Scientist: The target is a transglycosylase from Pseudomonas, with this sequence: MVANEVQNRISEELRLLYSGRIGGVFKLRCIPSFLSKWLMPRLPRLQDAFPDIQLRIIAEDSSGSLRDDDFDLAIDLNDGSYPGLSTTPLLEEELFPVCSPSLLVGKPPLDTPRQLVHFPLLHDITAWRGSYEYAEWEFYLTAIGADGIDVRRGHTFNRNHLTIDAARMGMGVAIARKALITDELEQGLLIVPFGHPIKARKKYVLAYREGALNTPARRAVHDWLVCEAAH

The starting minibinder is: SKSPRRQFGQLFKAAFRFLQKAEENGGDSDYLAEVEKVFAQMQKFIDDHADDEDAPYWQEDLQELQAMYEEVKKQQ

Backbone model:
């Protein structure tokens, strides 16, 4: 039995368990890159699982102020500490460099970190709360033991998925989040030129108010999301 | 003229590097002692910038490294 078939069976069992209880407006807040790359491809299955729910989805970057009443569940990239909220771990994240194959055509090789000198770097300046513009590249290179590489150059963006879009266009080398680029890797639109996966500093969590999961809709969608991320 | 984010980032990088060296050397006590020195500098930096909107997140970052320190120390 393939992993997708197991996940589909789990999703159907959850739908059957909660059917007849689940409807109305459901407000989901999600960080933009995760929404675009991970959640959006899964939304048709969520809709099939809970056909009477009307989703209201807000793309919002993480902050320390996820304490308002405008969401039923929030998906955030954090290490799980939220004053006034409960959290459930959703997905661990891994980092690695990526580029388009087109970047390398007719160029010096990119098989080692030191060869980055020949290519533009692409930076997510909001990689985590409190980070500075070059922090993610510095973290990755330090984590793989690649000392002495100057990363304080290249192009900056204020969203991870924009750095990935730029990498797809052949603009340079970016740090990718594994959860966000599965399709691009499978289609050969992006490649991993060197290195190995490194655990990201922050993980994806579901955040919600204390007691929120006592409501059947919130519990059903929460459990569904956890099952989806397990695969 | 360095921004507070860059200054904290340098401290984080130093502590992380010493933690990696300690891990690679079986929880080497000399490298762990260097980590402790950087932790003190990080806490002082956070305290000196308590009004900065990022200070709570820097505190969480330090707590993350402290958890790593305890895991590495178990290798001794």
């Amino acid at each position: 039995m393939v992993a997708n078939e197991v996940q589909n069976r789990i999703s159907e069992e959850l739908r059957l368990l909660y059917s007849g209880r689940i409807g109305g407006v459901f407000k989901l807040r999600c960080i933009p890159s995760f929404l675009s790359k991970w959640l959006m491809p899964r939304l048709p299955r969520l809709q099939d699982a809970f056909p009477d729910i009307q989703l209201r989805i807000i793309a919002e970057d993480s902050s320390g102020s996820l304490r308002d009443d405008d969401f039923d569940l929030a998906i955030d990239l954090n290490d799980g500490s939220y004053p006034g909220l409960s959290t459930t771990p959703l997905l661990e994240e891994e980092l690695f460099p990526v580029c388009s194959p087109s970047l390398l055509v007719g160029k010096p090789p990119l098989d080692t970190p030191r060869q980055l000198v020949h290519f533009p770097l692409l930076h997510d300046i909001t990689a985590w709360r409190g980070s500075y513009e070059y922090a993610e590249w510095e973290f990755y290179l330090t984590a793989i033991g690649a000392d002495g590489i100057d990363v304080r150059r290249g192009h900056t963006f204020n969203r991870n998925h924009l750095t990935i879009d730029a990498a797809r266009m052949g603009m340079g080398v970016a740090i990718a989040r594994k959860a966000l680029i599965t399709d691009e890797l499978e289609q050969g639109l992006l490649i991993v030129p060197f290195g190995h996966p490194i655990k990201a500093r922050k993980k994806y969590v579901l955040a919600y108010r204390e007691g929120a999961l006592n409501t059947p809709a919130r519990r059903a969608v929460h459990d569904w999301l956890v099952c989806e991320a397990a695969h | 003229s360095k921004s507070p984010r860059r200054q904290f980032g340098q401290l984080f990088k130093a502590a992380f590097r010493f933690l990696q060296k300690a891990e690679e050397n079986g929880g080497d006590s000399d490298y762990l002692a260097e980590v402790e020195k950087v932790f003190a500098q990080m806490q002082k930096f956070i305290d000196d910038h308590a009004d900065d909107e990022d200070a709570p997140y820097w505190q969480e970052d330090l707590q993350e490294l402290q958890a790593m320190y305890e895991e590495v120390k178990k290798q001794q």

Colleague: Every structure and binding effect here is predicted by computation, with nothing measured in a laboratory.

Scientist: What does Asp61Asn, in the binder's third helix, do?

Colleague: It is predicted to impair binding, so the start remains the running best. The swap removes a negative charge, but neither design docks reliably enough for contacts to explain the result.

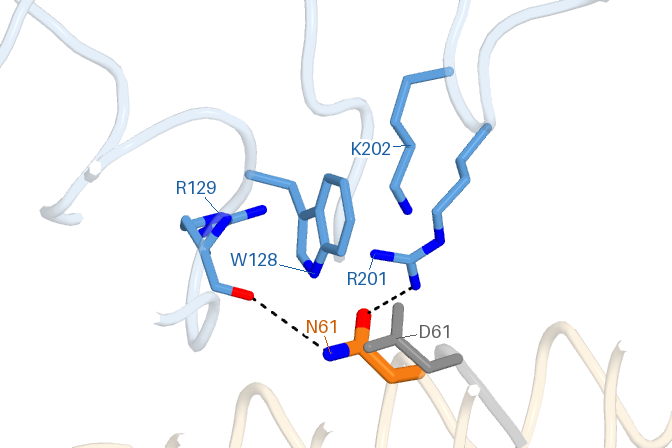
Asp61Asn, with the old side chain gray, the new one orange, and target Trp128, Arg129, Arg201 and Lys202 blue. Here and below, any dashes link polar atoms that lie close in one sampled model; the description keeps to bonds found in a majority of the models.

Scientist: And Arg5His with Arg17His, in the first helix?

Colleague: The calculation disfavors the pair, so both arginines stay. Two long, positive side chains become shorter, mostly neutral rings, but again there is no dependable placement to interpret.

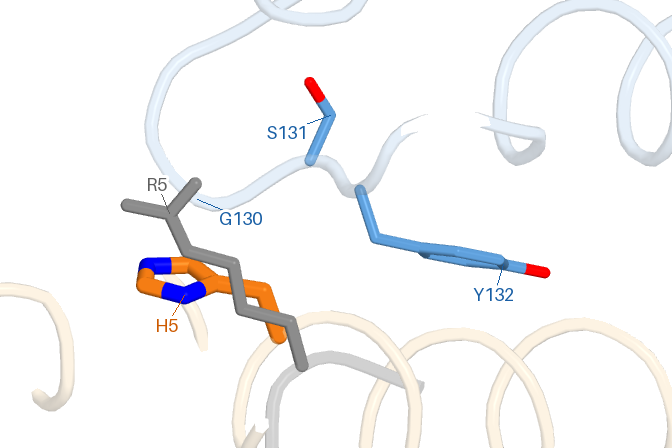
Arg5His beside target Gly130, Ser131 and Tyr132.

Scientist: What about Gln20Leu in the first helix with Asp54Pro in the third?

Colleague: This step is predicted to improve binding greatly and becomes the running best. The binder now takes a defined position, with Leu20 against target Thr142 and Pro54 grazing target Gly130. Leucine may suit threonine's methyl group, and proline may stiffen the local backbone, but their contributions can't be separated.

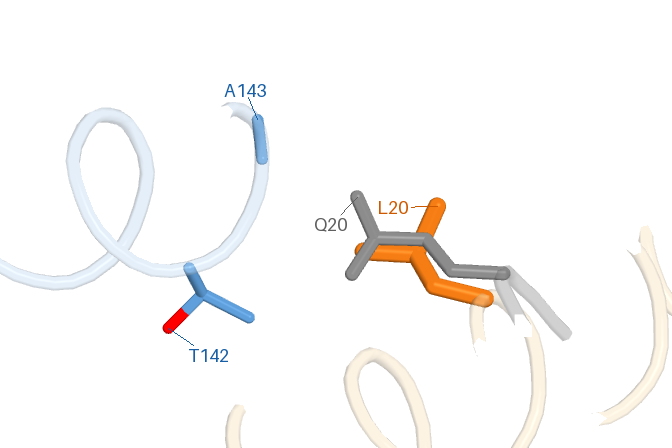
Gln20Leu with target Thr142 and Ala143.

Scientist: How does Tyr57Arg, in the third helix, fare?

Colleague: It is predicted to be very harmful. The binder's Tyr57 rests against target Arg129, and with arginine there, the binder's placement becomes uncertain. Trading an aromatic ring for a positive charge beside another positive charge probably causes repulsion. Tyrosine stays.

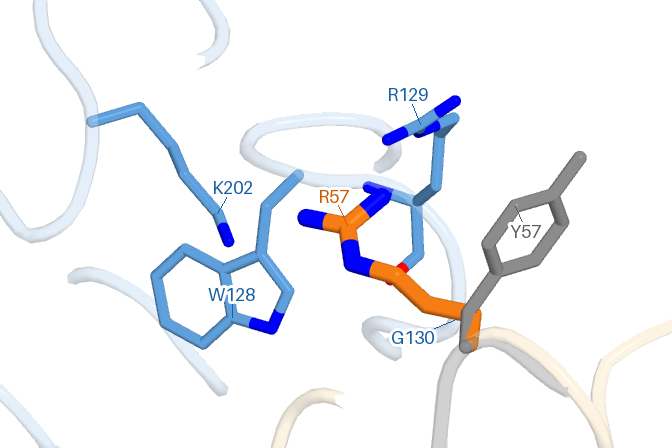
Tyr57Arg laid onto the earlier design's pose, with target Trp128, Arg129, Gly130 and Lys202.

Scientist: And Asp48Glu in the second helix with Gln63Glu in the third?

Colleague: They are predicted to be harmless but bring no gain, so the running best stands. Neither position keeps hold of the target before or after, which probably explains the indifference.

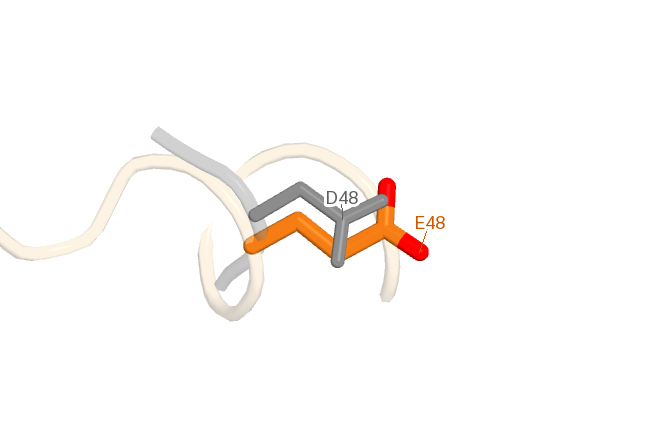
Asp48Glu, with no target residue near enough to draw.

Scientist: What happens with Phe12Tyr in the first helix and Trp58Phe in the third?

Colleague: Together they are predicted to impair binding and are set aside. Binder Tyr12 keeps phenylalanine's contact with target Arg201 and adds a hydrogen bond to it. Binder Trp58 lies against target Gly130 and hydrogen-bonds to its backbone, whereas Phe58, lacking the ring NH, only brushes it. That loss may outweigh the gains, which include binder Tyr57 reaching the same glycine, but either swap could be responsible.

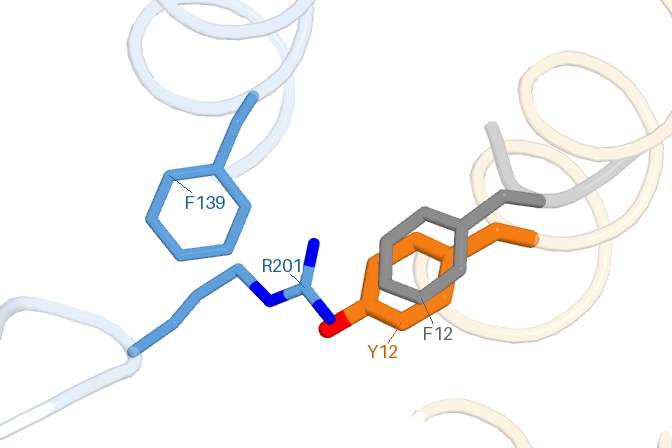
Phe12Tyr near target Phe139 and Arg201.

Scientist: What about Arg5Lys and Arg6Glu, early in the first helix?

Colleague: The calculation favors them, and both join the running best. At binder position 5, lysine keeps contact with target Gly130 and Tyr132, and leans on Ser131 where arginine bonded to its backbone. Position 6 still touches target Tyr132 but switches its salt bridge from Glu133 to Arg152. Elsewhere, binder Lys13 gains a salt bridge to target Glu138, while binder Trp58 loses its packing against Gly130. Better charge matching may explain the pair's advantage.

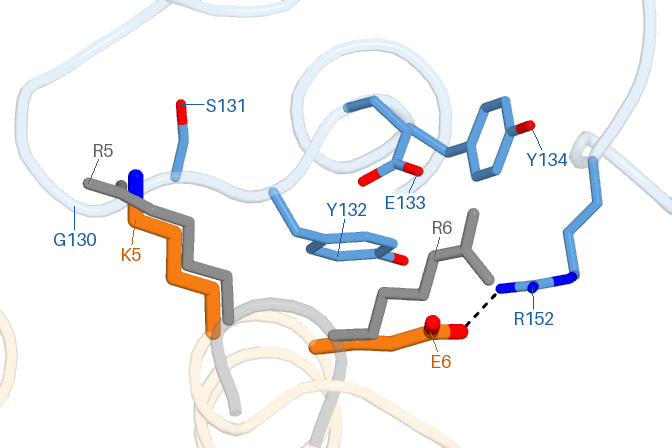
Arg5Lys and Arg6Glu with target Gly130, Ser131, Tyr132, Glu133 and Arg152.

Scientist: And Glu6Asp with Gln10Arg, on that same helix?

Colleague: This step is predicted to be harmful and isn't kept. The binder's shorter Asp6 still pairs with target Arg152 but loses Tyr132. Binder Gln10 hydrogen-bonds to target Tyr132 and Glu138, while arginine gives up those bonds and brings a positive charge near Arg152. Binder Lys13 also loses its hold on Glu138. Shorter reach and repulsion could both contribute.

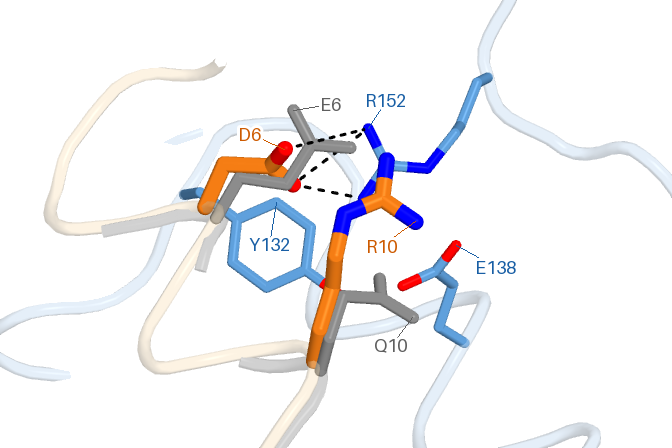
Glu6Asp and Gln10Arg beside target Tyr132, Glu138 and Arg152.

Scientist: What does Glu64Asn do in the third helix?

Colleague: It is strongly disfavored by the calculation, so glutamate stays. Binder Glu64 lies against target Arg201 and forms a salt bridge with it. The shorter, neutral asparagine merely skims target Asp79 and Lys202, and binder Lys13 stops packing against target Glu138. This positive patch appears to need an acidic partner.

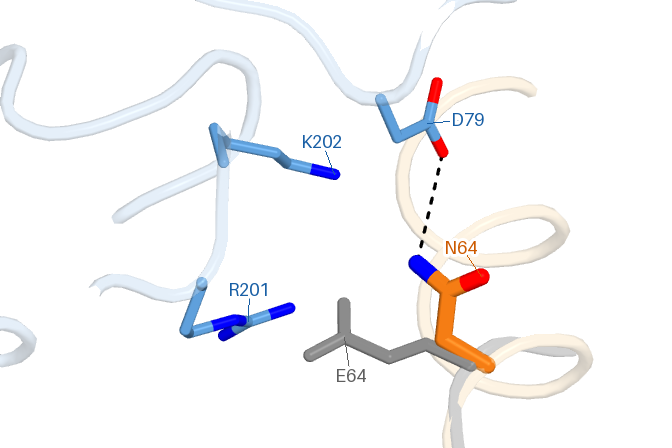
Glu64Asn with target Asp79, Arg201 and Lys202.

Scientist: How about Lys13Ile and Phe16His, midway along the first helix?

Colleague: They are predicted to impair binding severely, and neither is kept. Binder Ile13 gives up lysine's salt bridge to target Glu138, though it touches Glu138, Phe139 and Thr142. Binder Phe16 covers target Phe139, Thr142 and Ala143, while histidine reaches only Phe139. A smaller, more polar ring may suit this largely nonpolar patch poorly, although isoleucine could share the blame. A new salt bridge from binder Glu60 to target Arg129 doesn't compensate.

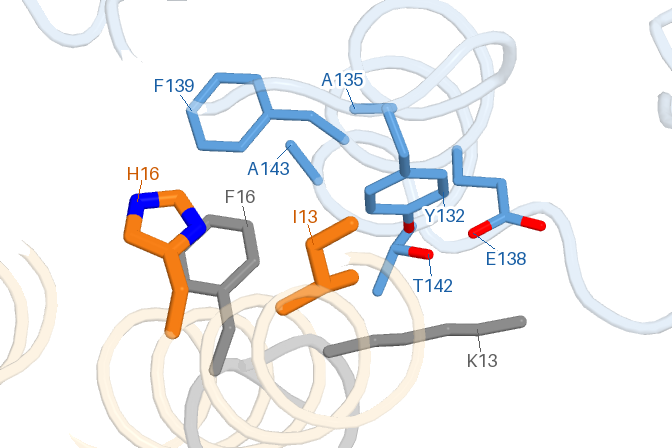
Lys13Ile and Phe16His with target Glu138, Phe139, Thr142 and Ala143.

Scientist: And Arg17Lys with Tyr57Phe?

Colleague: The pair is predicted to be harmless, leaving the running best unchanged. Binder Lys17 rests on target Asp147 and preserves arginine's salt bridge to it. Binder Phe57 meets target Arg129 as tyrosine does, suggesting that the ring matters more than the hydroxyl.

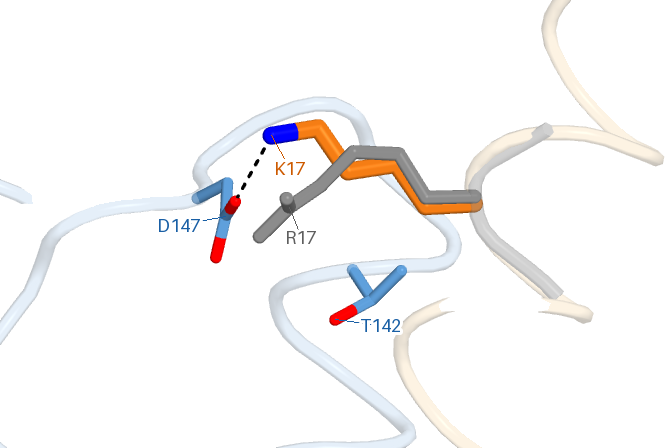
Arg17Lys beside target Thr142 and Asp147.

Scientist: What about Phe12Gln alone?

Colleague: The calculation heavily disfavors it. Binder Phe12 lies against target Arg201, and with glutamine the binder has no reliable placement. A flat aromatic face probably supports that arginine in a way a flexible amide cannot, and phenylalanine stays.

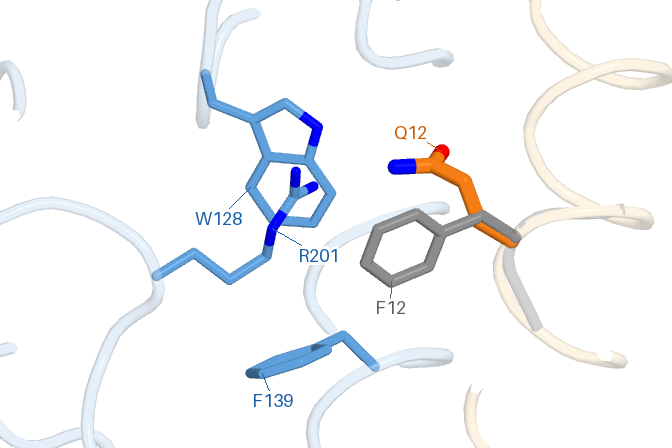
Phe12Gln laid onto the earlier design's pose, with target Trp128, Phe139 and Arg201.

Scientist: How do Lys13Asn and Trp58Lys fare together?

Colleague: They are predicted to be very harmful and are dropped. Binder position 13 leaves target Glu138 for Phe139 and Thr142. Position 58 trades its backbone bond with target Gly130 for a salt bridge to Asp79, close to the like charge of Arg129. Binder Lys5 picks up a bond to that glycine's backbone, and binder Arg17 reaches target Thr142 and Gly145. However, binder Gln10 loses its bond to target Tyr132, and binder Phe16 and Leu20 both lose Thr142. This broad rearrangement may be the cost, and it can't be pinned on one swap.

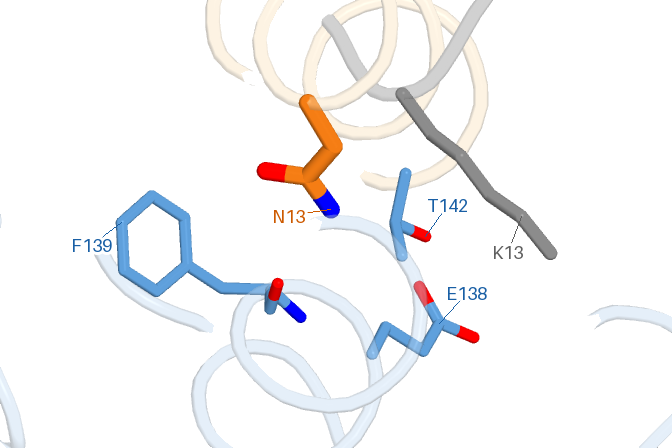
Lys13Asn near target Glu138, Phe139 and Thr142.

Scientist: And Arg17Thr?

Colleague: It is predicted to be harmless, with no advantage, so arginine stays. The salt bridge to target Asp147 disappears, and threonine only grazes target Thr142. That bridge seems dispensable.

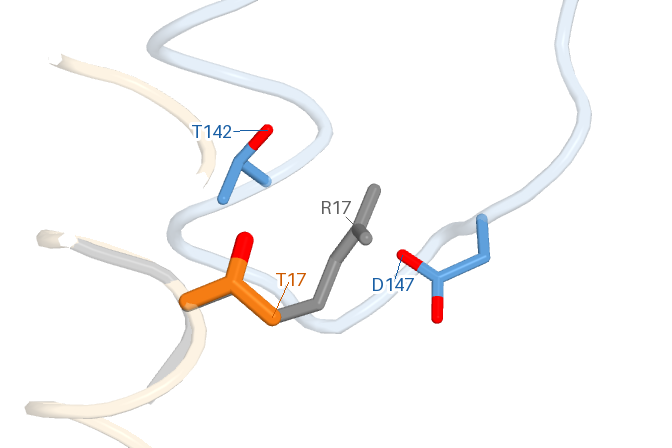
Arg17Thr with target Thr142 and Asp147.

Scientist: What does Leu20Ala do?

Colleague: This swap is predicted to impair binding sharply, so leucine is retained. In the running best, Leu20 sits against target Thr142 and Ala143, while alanine makes no lasting contact. The position seems to need enough nonpolar bulk to reach the target's helix.

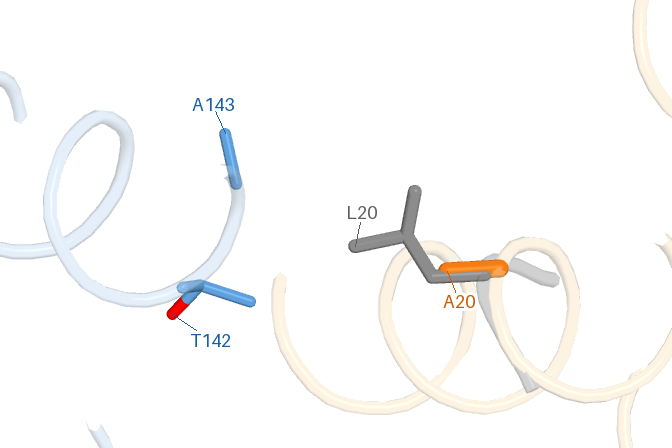
Leu20Ala beside target Thr142 and Ala143.

Scientist: And Lys13Leu?

Colleague: It is predicted to be helpful and enters the running best. Leucine stays against target Glu138 without lysine's salt bridge. Binder Tyr57 gains contact with target Gly130 as binder Lys5 loses it, binder Gln10 loses its bond to target Tyr132, and binder Glu6 now sits near the like charge of Glu138. These contacts don't readily explain the gain. Leucine may offer a useful nonpolar surface while suiting a helix better than isoleucine or asparagine, but those each come with a second swap, so the comparison is uncertain.

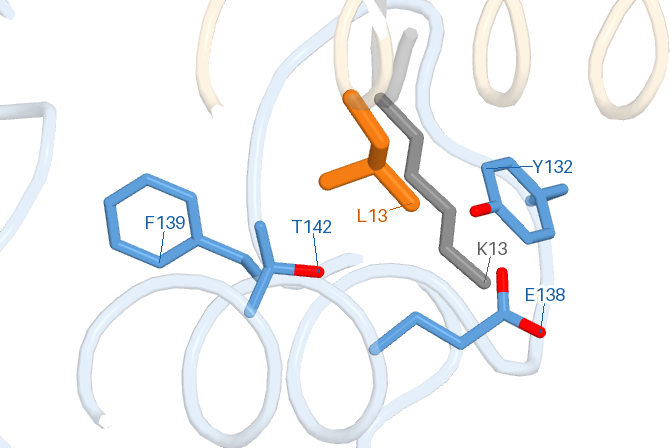
Lys13Leu with target Tyr132, Glu138, Phe139 and Thr142.

Scientist: Which design is best overall?

Colleague: The one carrying Arg5Lys, Arg6Glu, Lys13Leu, Gln20Leu and Asp54Pro. The calculation strongly favors it over the start and models its interface with confidence. Its sequence is: SKSPKEQFGQLFLAAFRFLLKAEENGGDSDYLAEVEKVFAQMQKFIDDHADDEPAPYWQEDLQELQAMYEEVKKQQ

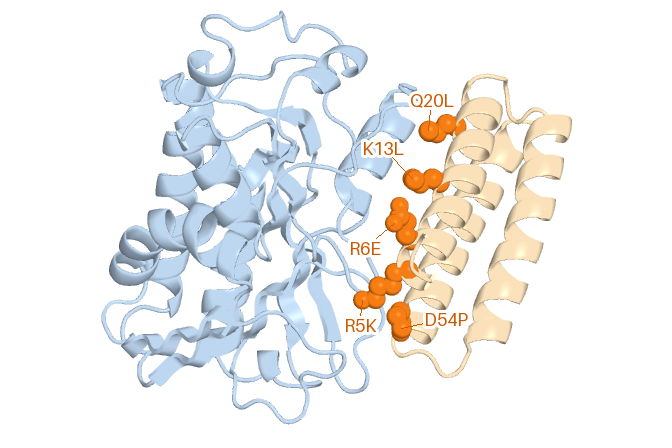
The whole final complex, with the target pale blue, the binder pale orange, and side chains that differ from the start as orange spheres.

Scientist: So what does this target want from a binder?

Colleague: The predictions favor substantial nonpolar side chains along the binder's first helix, with Leu13, Phe16 and Leu20 covering target Glu138, Phe139, Thr142 and Ala143. Around target Arg201, they favor the binder's aromatic Phe12 and acidic Asp61 and Glu64. Both acids form salt bridges to it in the final model, and Glu64 also pairs with target Lys202.

Along the target loop from Arg129 to Tyr132, they favor an aromatic ring at binder position 57. Paired swaps also support the binder's Trp58, which donates a hydrogen bond to the loop's backbone, Lys5 against the loop, Glu6 facing target Arg152, and neutral Gln10 bonding to target Glu138.

Binder positions 17, 48 and 63 look more tolerant. The predictions argue against shrinking Leu20, removing either acid near target Arg201, replacing Phe12 or Phe16 with polar side chains, or placing positive charges beside target Arg129 or Arg152.